The target is a bacterial PD(D/E)XK endonuclease domain-containing protein.

Target sequence: MEGFANEHIVVGLLMKKYQNVSLVDLPLLPYDIIIVFKENDKENIIRAQVKSAKDSIKFVGGTRGGVDREYKSGVKEYTQSTSTSDIVIGLRAIGKDSFEMYFVPTILIEKLNQKSISLNRIVKLKDNYPVLENCKDKKYILAKCTEYGIIS

Starting antibody Fv, numbered sequentially along each chain: VH: QVQLVQSGAEVKKPGASVKVSCKASGYTFREFVAHWVRQAPGQRLEWMGWIVLILDEIRYSQKFQDRVTITRDTSTTTAYMELSSLRSEDTAVYYCALYRLPYSPDHLRIWGQGTMVTVSS VL: DIVMTQSPDSLAVSLGERATINCKSSQSLFDSKRGISHLAWYQQKPGQPPNLLIYWASTRYSGVPDRFSGSGSGTDFTLTISSLQAEDVAVYYCHQLNAFPTTFGGGTKVEIK

Computed backbone of the complex, before any changes:
Amino acid sequence: MEGFANEHIVVGLLMKKYQNVSLVDLPLLPYDIIIVFKENDKENIIRAQVKSAKDSIKFVGGTRGGVDREYKSGVKEYTQSTSTSDIVIGLRAIGKDSFEMYFVPTILIEKLNQKSISLNRIVKLKDNYPVLENCKDKKYILAKCTEYGIIS
Amino acid sequence: QVQLVQSGAEVKKPGASVKVSCKASGYTFREFVAHWVRQAPGQRLEWMGWIVLILDEIRYSQKFQDRVTITRDTSTTTAYMELSSLRSEDTAVYYCALYRLPYSPDHLRIWGQGTMVTVSS
Amino acid sequence: DIVMTQSPDSLAVSLGERATINCKSSQSLFDSKRGISHLAWYQQKPGQPPNLLIYWASTRYSGVPDRFSGSGSGTDFTLTISSLQAEDVAVYYCHQLNAFPTTFGGGTKVEIK
């Protein structure tokens, strides 16, 4: 239930900046929201997974949809990747009614090849809307994350 | 209101293909998940697959995966389902239905009128 | 596949009386992330497409009369028509969206006695 509430909070926060943010209410998809914004006459469509963030963000998700859920042996944990979503949004509560978001592209998650990351290592991703908007640009993300000291 | 109009009834021979269209009237077509469901005479409904329209992401029922193709054309607000290698047991009414990608859980479930496909020798 | 079993296959109910339709799933439909069960009820009249009545096991769809109610969680679900009307003569189906392929029950035909 808390995870569903966090999805709604993230939608609300993103709607302050973007007109087209949709919660996806399909139980078998590996992402929670769709963000649409224009980029010079083209639509940029971002698939986002929401995660709770206290001290770290976990990249391991639940069961993948479809055939895996139908077969008991196919019910497995998965790590977020460019095949499941474009970005993981970590939602951190910082006060009674205050939140901050950490934008972690799945391109970065694949490069890290680890199951989680400490928030202390990704301070530069906090509310970093350029990272969100360019999350599918591998060159941009790797360059920025190297600059930020997140990867070498 | 969004309304769905499906293509007309078809009679096919075994081994042929059928392509059923589902045209939406309304400006929010891309905000929906379109799914295809069939119903043989006197039988229960059977899910065939869906498409997340804004993303062109498709999921098929395993039963139909080798024979069904779902597509969309956003410029004409139309979804398509093509079923190949038809058999007599494919005789059914084929429905499209739209599920809105909900910001709220109480959203529209809109069904087309159905397309009767009869497969006979 | 999740098997959806409805009972009874048919029932005849006097006008104004209660109709009760049961649906059982072979696996739990409860979504702990969302705190709901992915179970819907549809009404289908002859020659018409299905119409949504209930989703998330107990949430009435907009415009559906108050006499329709859904209950249950997990594997056992019930659709209740508290005071049957003539226009309620139809076949009723339960439907799960918890696992692919999503599956429907066999239907329950409701008639006026």

All structures and binding effects here are computed rather than measured, and may be mistaken.

## Light Phe100 to leucine

Q: Would light p.Phe100Leu, in CDR-L3, be a step backward?

A: No, the prediction is more like standing still. Phenylalanine rests against target Leu28 and Gly66, while the smaller leucine keeps only Leu28. The glycine contact therefore seems to add little. The starting design remains the parent sequence.

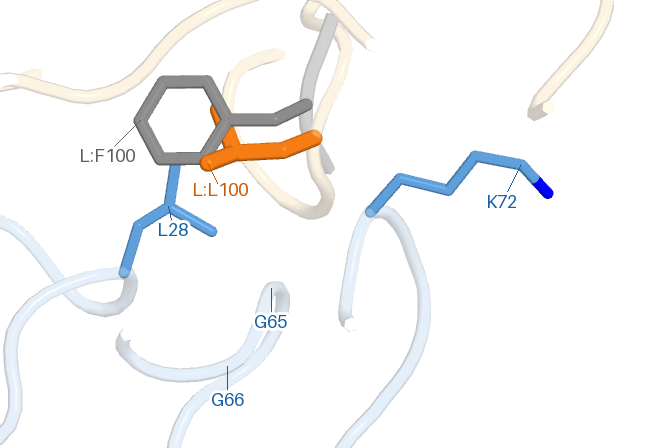
Light p.Phe100Leu near target Leu28 and Gly66, with the old side chain gray, the new one orange and target residues blue. Here and below, any dashes link polar atoms that lie close in one sampled model; a bond that most other predictions lack is treated as absent in the text.

## Heavy Trp50 to tyrosine

Q: How would you characterise the outcome of heavy p.Trp50Tyr, in CDR-H2?

A: Essentially unchanged predicted binding. Tryptophan lies against target Leu26, whereas tyrosine meets Leu29 in the same loop. Exchanging one leucine contact for another looks like an even trade, and the parent sequence keeps tryptophan.

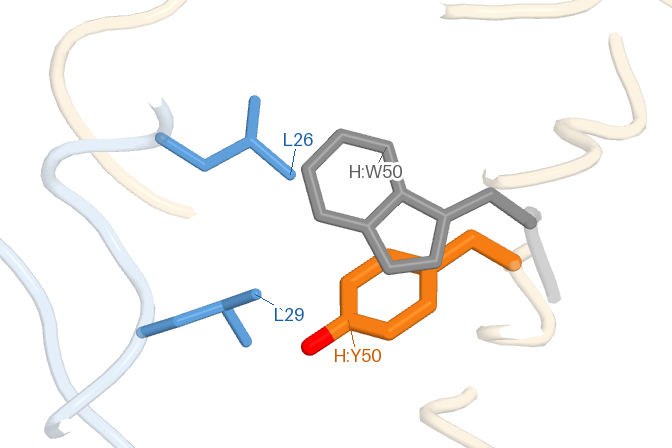
Heavy p.Trp50Tyr with target Leu26 and Leu29.

## Light Pro101 to arginine

Q: What's the verdict on light p.Pro101Arg, in CDR-L3?

A: Unfavourable, with weaker predicted binding. Proline has no consistent target contact, and the arginine cannot be placed reliably, so contacts do not explain the loss. Proline, which may help shape the loop, stays.

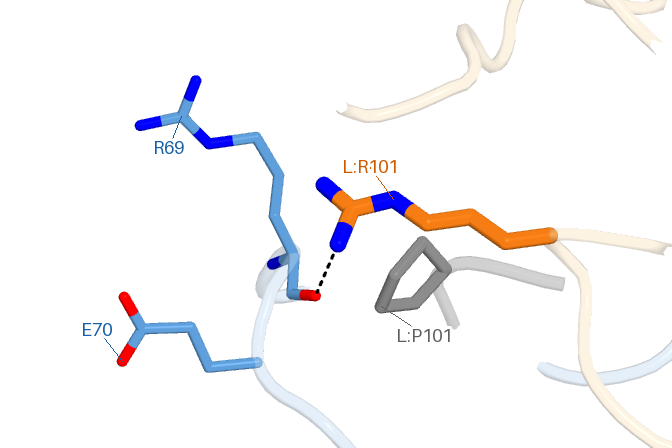
Light p.Pro101Arg with target Arg69 and Glu70.

## Heavy Pro102 to phenylalanine

Q: What would you expect if heavy p.Pro102Phe were applied to CDR-H3?

A: Expect much stronger binding. Proline only grazes target Leu23, but phenylalanine covers Ser22, Val24 and Ile34 on the target's strands. Next door, heavy Tyr103 gains contact with target Ser22 and hydrogen bonds to the Leu23 backbone. Heavy Trp50 loses target Leu26, and light Arg34 loses target Phe4.

The gain may come from covering a largely hydrophobic patch, from freeing the backbone of proline's constraint, or both. This variant becomes the parent sequence.

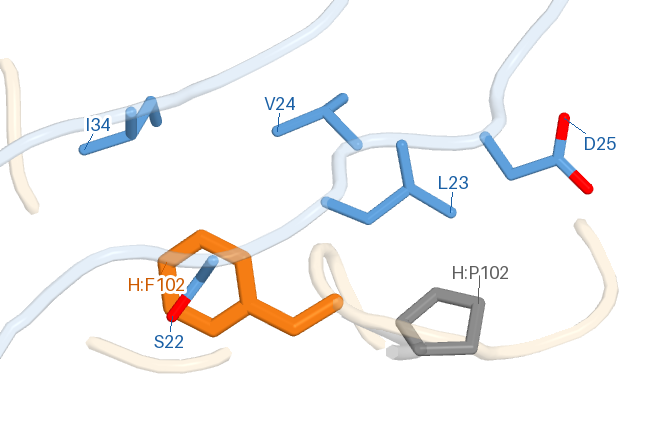
Heavy p.Pro102Phe with target Ser22, Leu23, Val24 and Ile34.

## Heavy Glu57 to threonine

Q: Would you expect heavy p.Glu57Thr, in CDR-H2, to loosen the binder's hold?

A: Yes, the modelled hold loosens. Glutamate leans on target Tyr31, hydrogen-bonds to it and forms a salt bridge with target Arg47. Short, neutral threonine keeps none of this. A new salt bridge from light Asp31 to target Arg64 apparently cannot compensate, so glutamate stays.

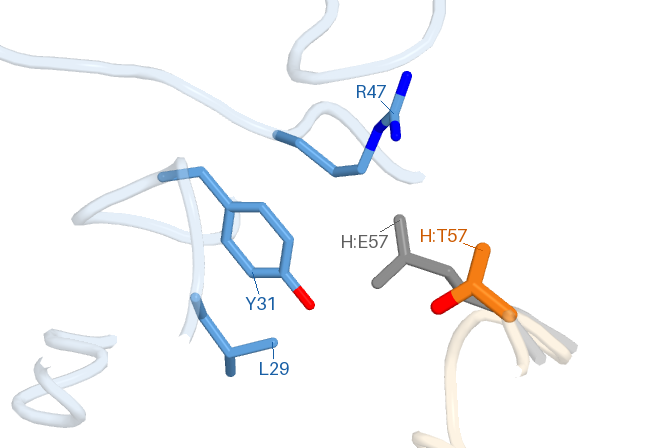
Heavy p.Glu57Thr with target Tyr31 and Arg47.

## Heavy Phe102 to asparagine

Q: Can you tell how binding shifts, if at all, with heavy p.Phe102Asn?

A: Predicted binding hardly shifts. Asparagine gives up the ring's packing and merely brushes target residues 22 to 25. Heavy Leu101 trades its contact with target Val24 for a backbone hydrogen bond to Asp25, while heavy Val33 and Trp50 pick up target Leu26.

These gains may offset the losses, which suggests that the ring is not the only way to improve on proline. The parent sequence keeps phenylalanine.

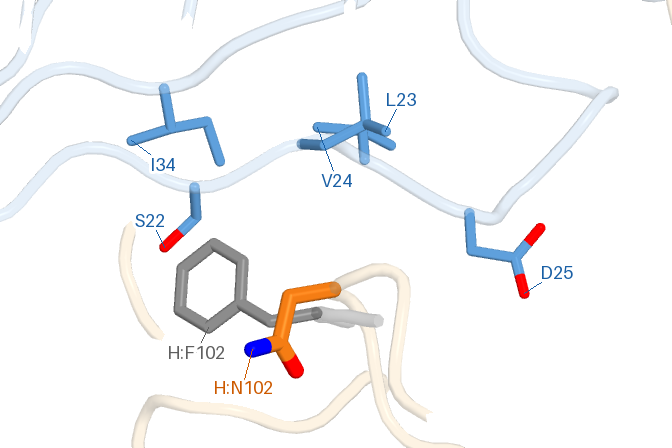
Heavy p.Phe102Asn with target Ser22, Leu23, Val24, Asp25 and Ile34.

## Heavy Ile54 to tryptophan

Q: Would heavy p.Ile54Trp, in CDR-H2, set this binder back?

A: Yes, predicted binding worsens. Isoleucine skims target Ile34, Val36 and Ile45, and tryptophan presses against them. Contacts also form with target Leu26 and Leu29, but those from heavy Leu101 to target Val24, heavy Tyr103 to target Ser22 and light Arg34 to target Asp25 lose their packing. The bulky ring may unsettle the fit elsewhere, and it is not kept.

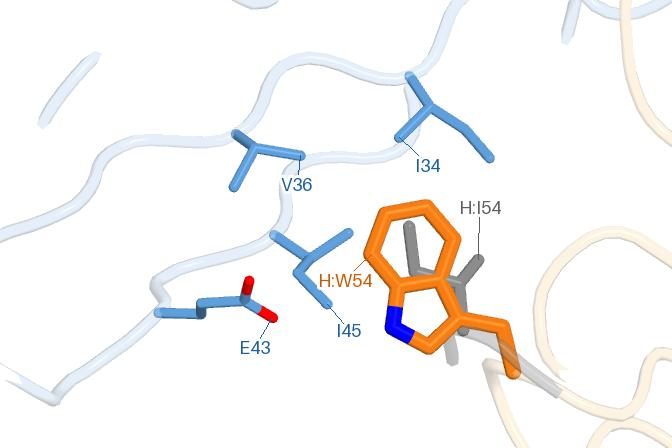
Heavy p.Ile54Trp with target Ile34, Val36 and Ile45.

## Heavy Phe102 to glutamine

Q: How would you describe the outcome of heavy p.Phe102Gln?

A: Impaired binding, as modelled. Glutamine touches and hydrogen-bonds to target Ser22 but abandons Val24 and Ile34. Heavy Tyr103 also loses packing and a hydrogen bond with target Leu23. Since asparagine is tolerated, polarity alone is an unlikely cause; the longer amide may simply lack asparagine's compensating gains. Phenylalanine stays.

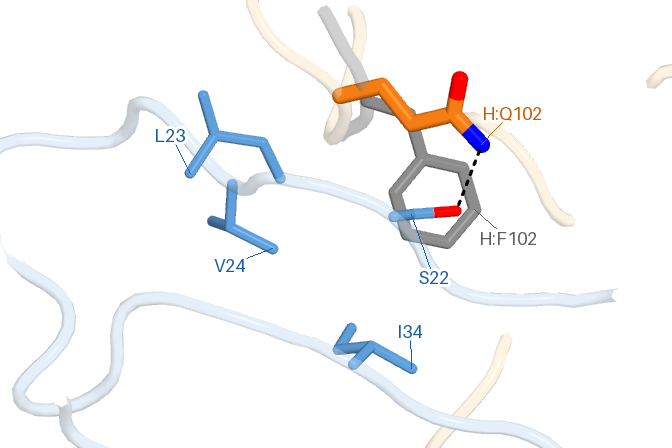
Heavy p.Phe102Gln with target Ser22, Leu23, Val24 and Ile34.

## Light Asp31 to tryptophan

Q: What's the verdict on light p.Asp31Trp, in CDR-L1?

A: Favourable: predicted binding improves. Aspartate scarcely reaches target Pro27, whereas tryptophan spreads across Asp25, Leu26 and Pro27. A broad, neutral ring plausibly suits this partly hydrophobic, partly acidic loop better than a negative charge does.

The binder also shifts position, so the benefit may not be purely local. Heavy Trp50, Val52 and Ile54 gain target Leu26, Leu29 and Ile34 respectively, while heavy Tyr103 loses target Ser22 and a hydrogen bond to Leu23. This variant becomes the parent sequence.

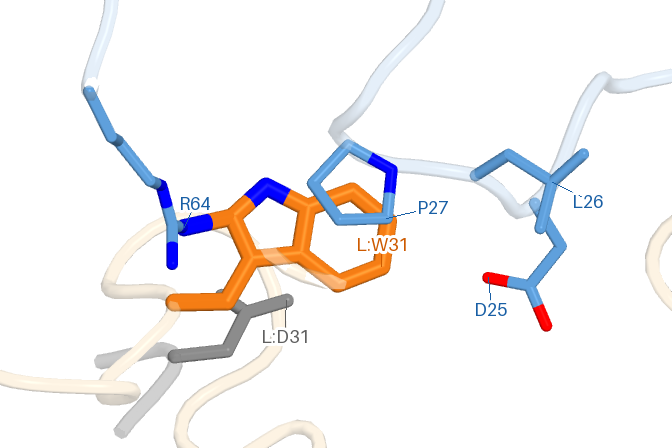
Light p.Asp31Trp with target Asp25, Leu26 and Pro27.

## Light Asn98 to phenylalanine

Q: What would you expect from light p.Asn98Phe, in CDR-L3?

A: Expect roughly unchanged binding. Asparagine sits at the fringe of target Pro27, Leu28, Arg64 and Gly65. Phenylalanine settles against Pro27 and Arg64, and light Leu97 gains target Leu26. The closer packing brings no clear benefit, so asparagine stays.

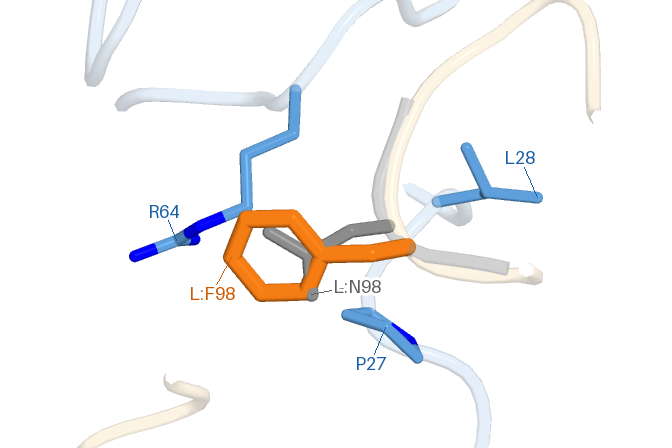
Light p.Asn98Phe with target Pro27, Leu28 and Arg64.

## Light Phe30 to glutamate

Q: Would you expect light p.Phe30Glu, in CDR-L1, to loosen the hold on the target?

A: No, the predicted hold is about the same. Phenylalanine makes no lasting target contact, and glutamate only just reaches target Arg64. The opposite charges form no salt bridge, which may be why little changes. The mutation is not carried forward.

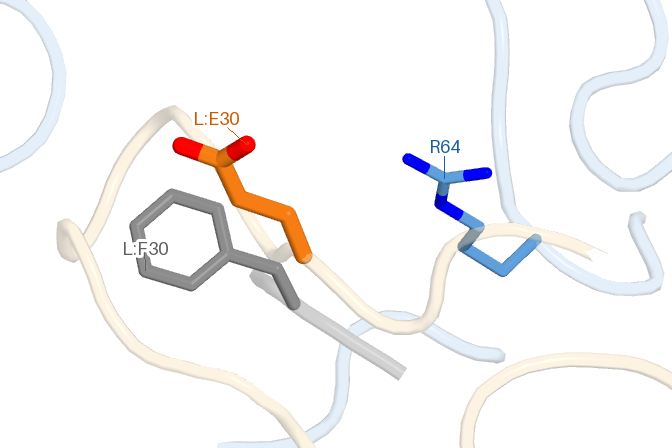
Light p.Phe30Glu with target Arg64.

## Heavy Tyr103 to phenylalanine

Q: How does binding shift, if at all, with heavy p.Tyr103Phe, in CDR-H3?

A: It shows no real shift in the prediction. Both rings lie against target Phe4 and Asp25, and both residues pair backbone to backbone with target Leu23. Phenylalanine adds packing against Leu23, and light Phe100 gains target Gly65. The hydroxyl appears dispensable, though the parent sequence keeps tyrosine.

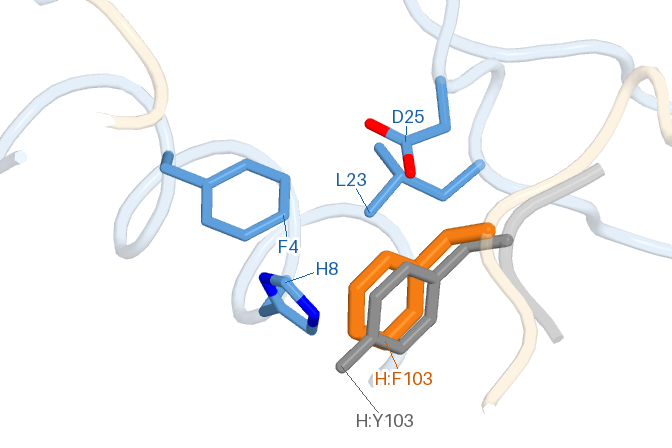
Heavy p.Tyr103Phe with target Phe4, Leu23 and Asp25.

## Light Asn98 to tryptophan

Q: Would light p.Asn98Trp be a step backward?

A: No, predicted binding stands about still. Tryptophan replaces asparagine's glancing contacts with firmer packing against target Pro27, but light Trp31 loses target Asp25 and Leu26. The two large rings may compete for the same loop. Asparagine stays.

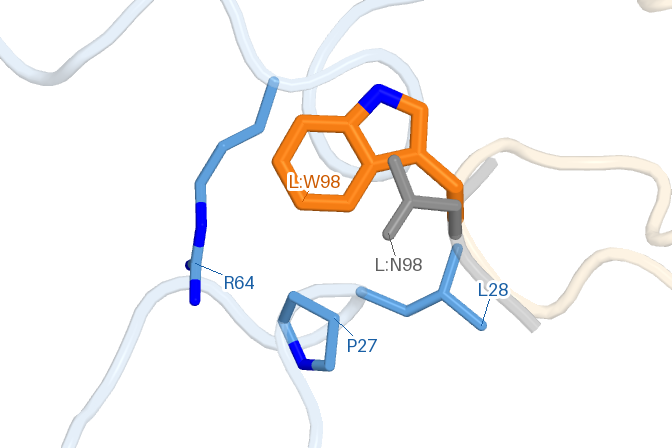
Light p.Asn98Trp with target Pro27, Leu28 and Arg64.

## Heavy Arg59 to asparagine

Q: How would you characterise the outcome of heavy p.Arg59Asn, in CDR-H2?

A: Much the same computed binding. Neither side chain engages the target consistently, so the positive charge probably contributes little. The parent sequence is unchanged.

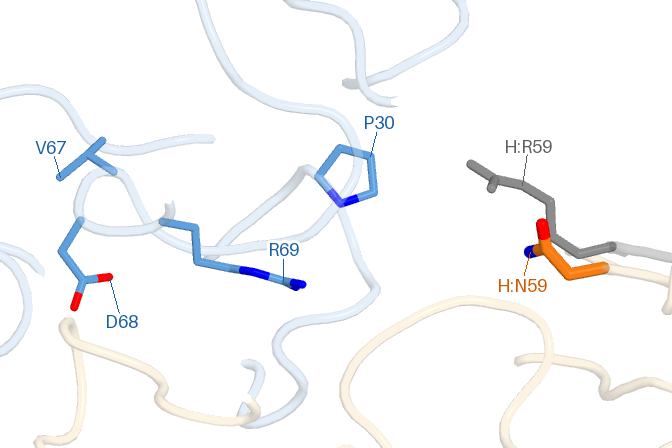
Heavy p.Arg59Asn with target Pro30, Val67, Asp68 and Arg69.

## The resulting design

The best design carries heavy p.Pro102Phe and light p.Asp31Trp. It is predicted to bind far better than the starting antibody, and its interface is modelled with confidence.

Final sequence: VH: QVQLVQSGAEVKKPGASVKVSCKASGYTFREFVAHWVRQAPGQRLEWMGWIVLILDEIRYSQKFQDRVTITRDTSTTTAYMELSSLRSEDTAVYYCALYRLFYSPDHLRIWGQGTMVTVSS VL: DIVMTQSPDSLAVSLGERATINCKSSQSLFWSKRGISHLAWYQQKPGQPPNLLIYWASTRYSGVPDRFSGSGSGTDFTLTISSLQAEDVAVYYCHQLNAFPTTFGGGTKVEIK

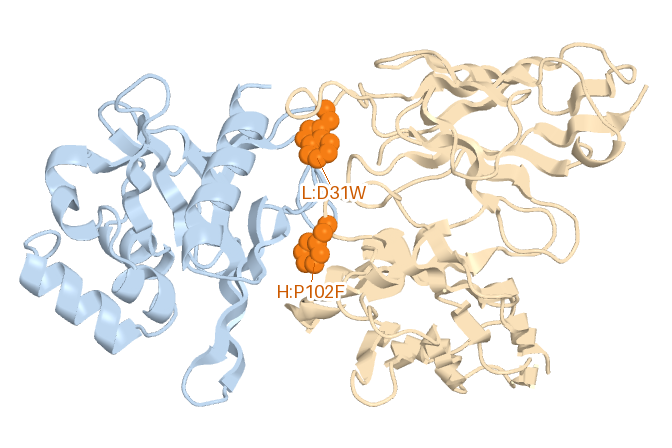
The final complex, with the target pale blue, the binder pale orange, and heavy Phe102 and light Trp31 as orange spheres.

The predictions favour a binder that follows the target's strand and loop from Ser22 to Leu29. Heavy Leu101 and Tyr103 bond to its backbone, and either tyrosine or phenylalanine serves at heavy 103. Between them, heavy 102 favours phenylalanine over the target's Val24 and Ile34, although asparagine does about as well. Light 31 favours a broad aromatic ring across target Asp25 to Pro27. Heavy 57 favours glutamate, which can reach both target Tyr31 and Arg47.

Around these, heavy 50 accepts tryptophan or tyrosine, and light 100 phenylalanine or leucine. Hydrophobic heavy Leu55 and the salt bridges from heavy Arg30, light Lys33 and light Arg34 also belong to the modelled interface, though no variant tests them.

The predictions argue against proline or glutamine at heavy 102, threonine at heavy 57, tryptophan at heavy 54 and arginine at light 101. Larger rings at light 98 bring no clear gain, so added packing alone is not enough reason to keep a mutation.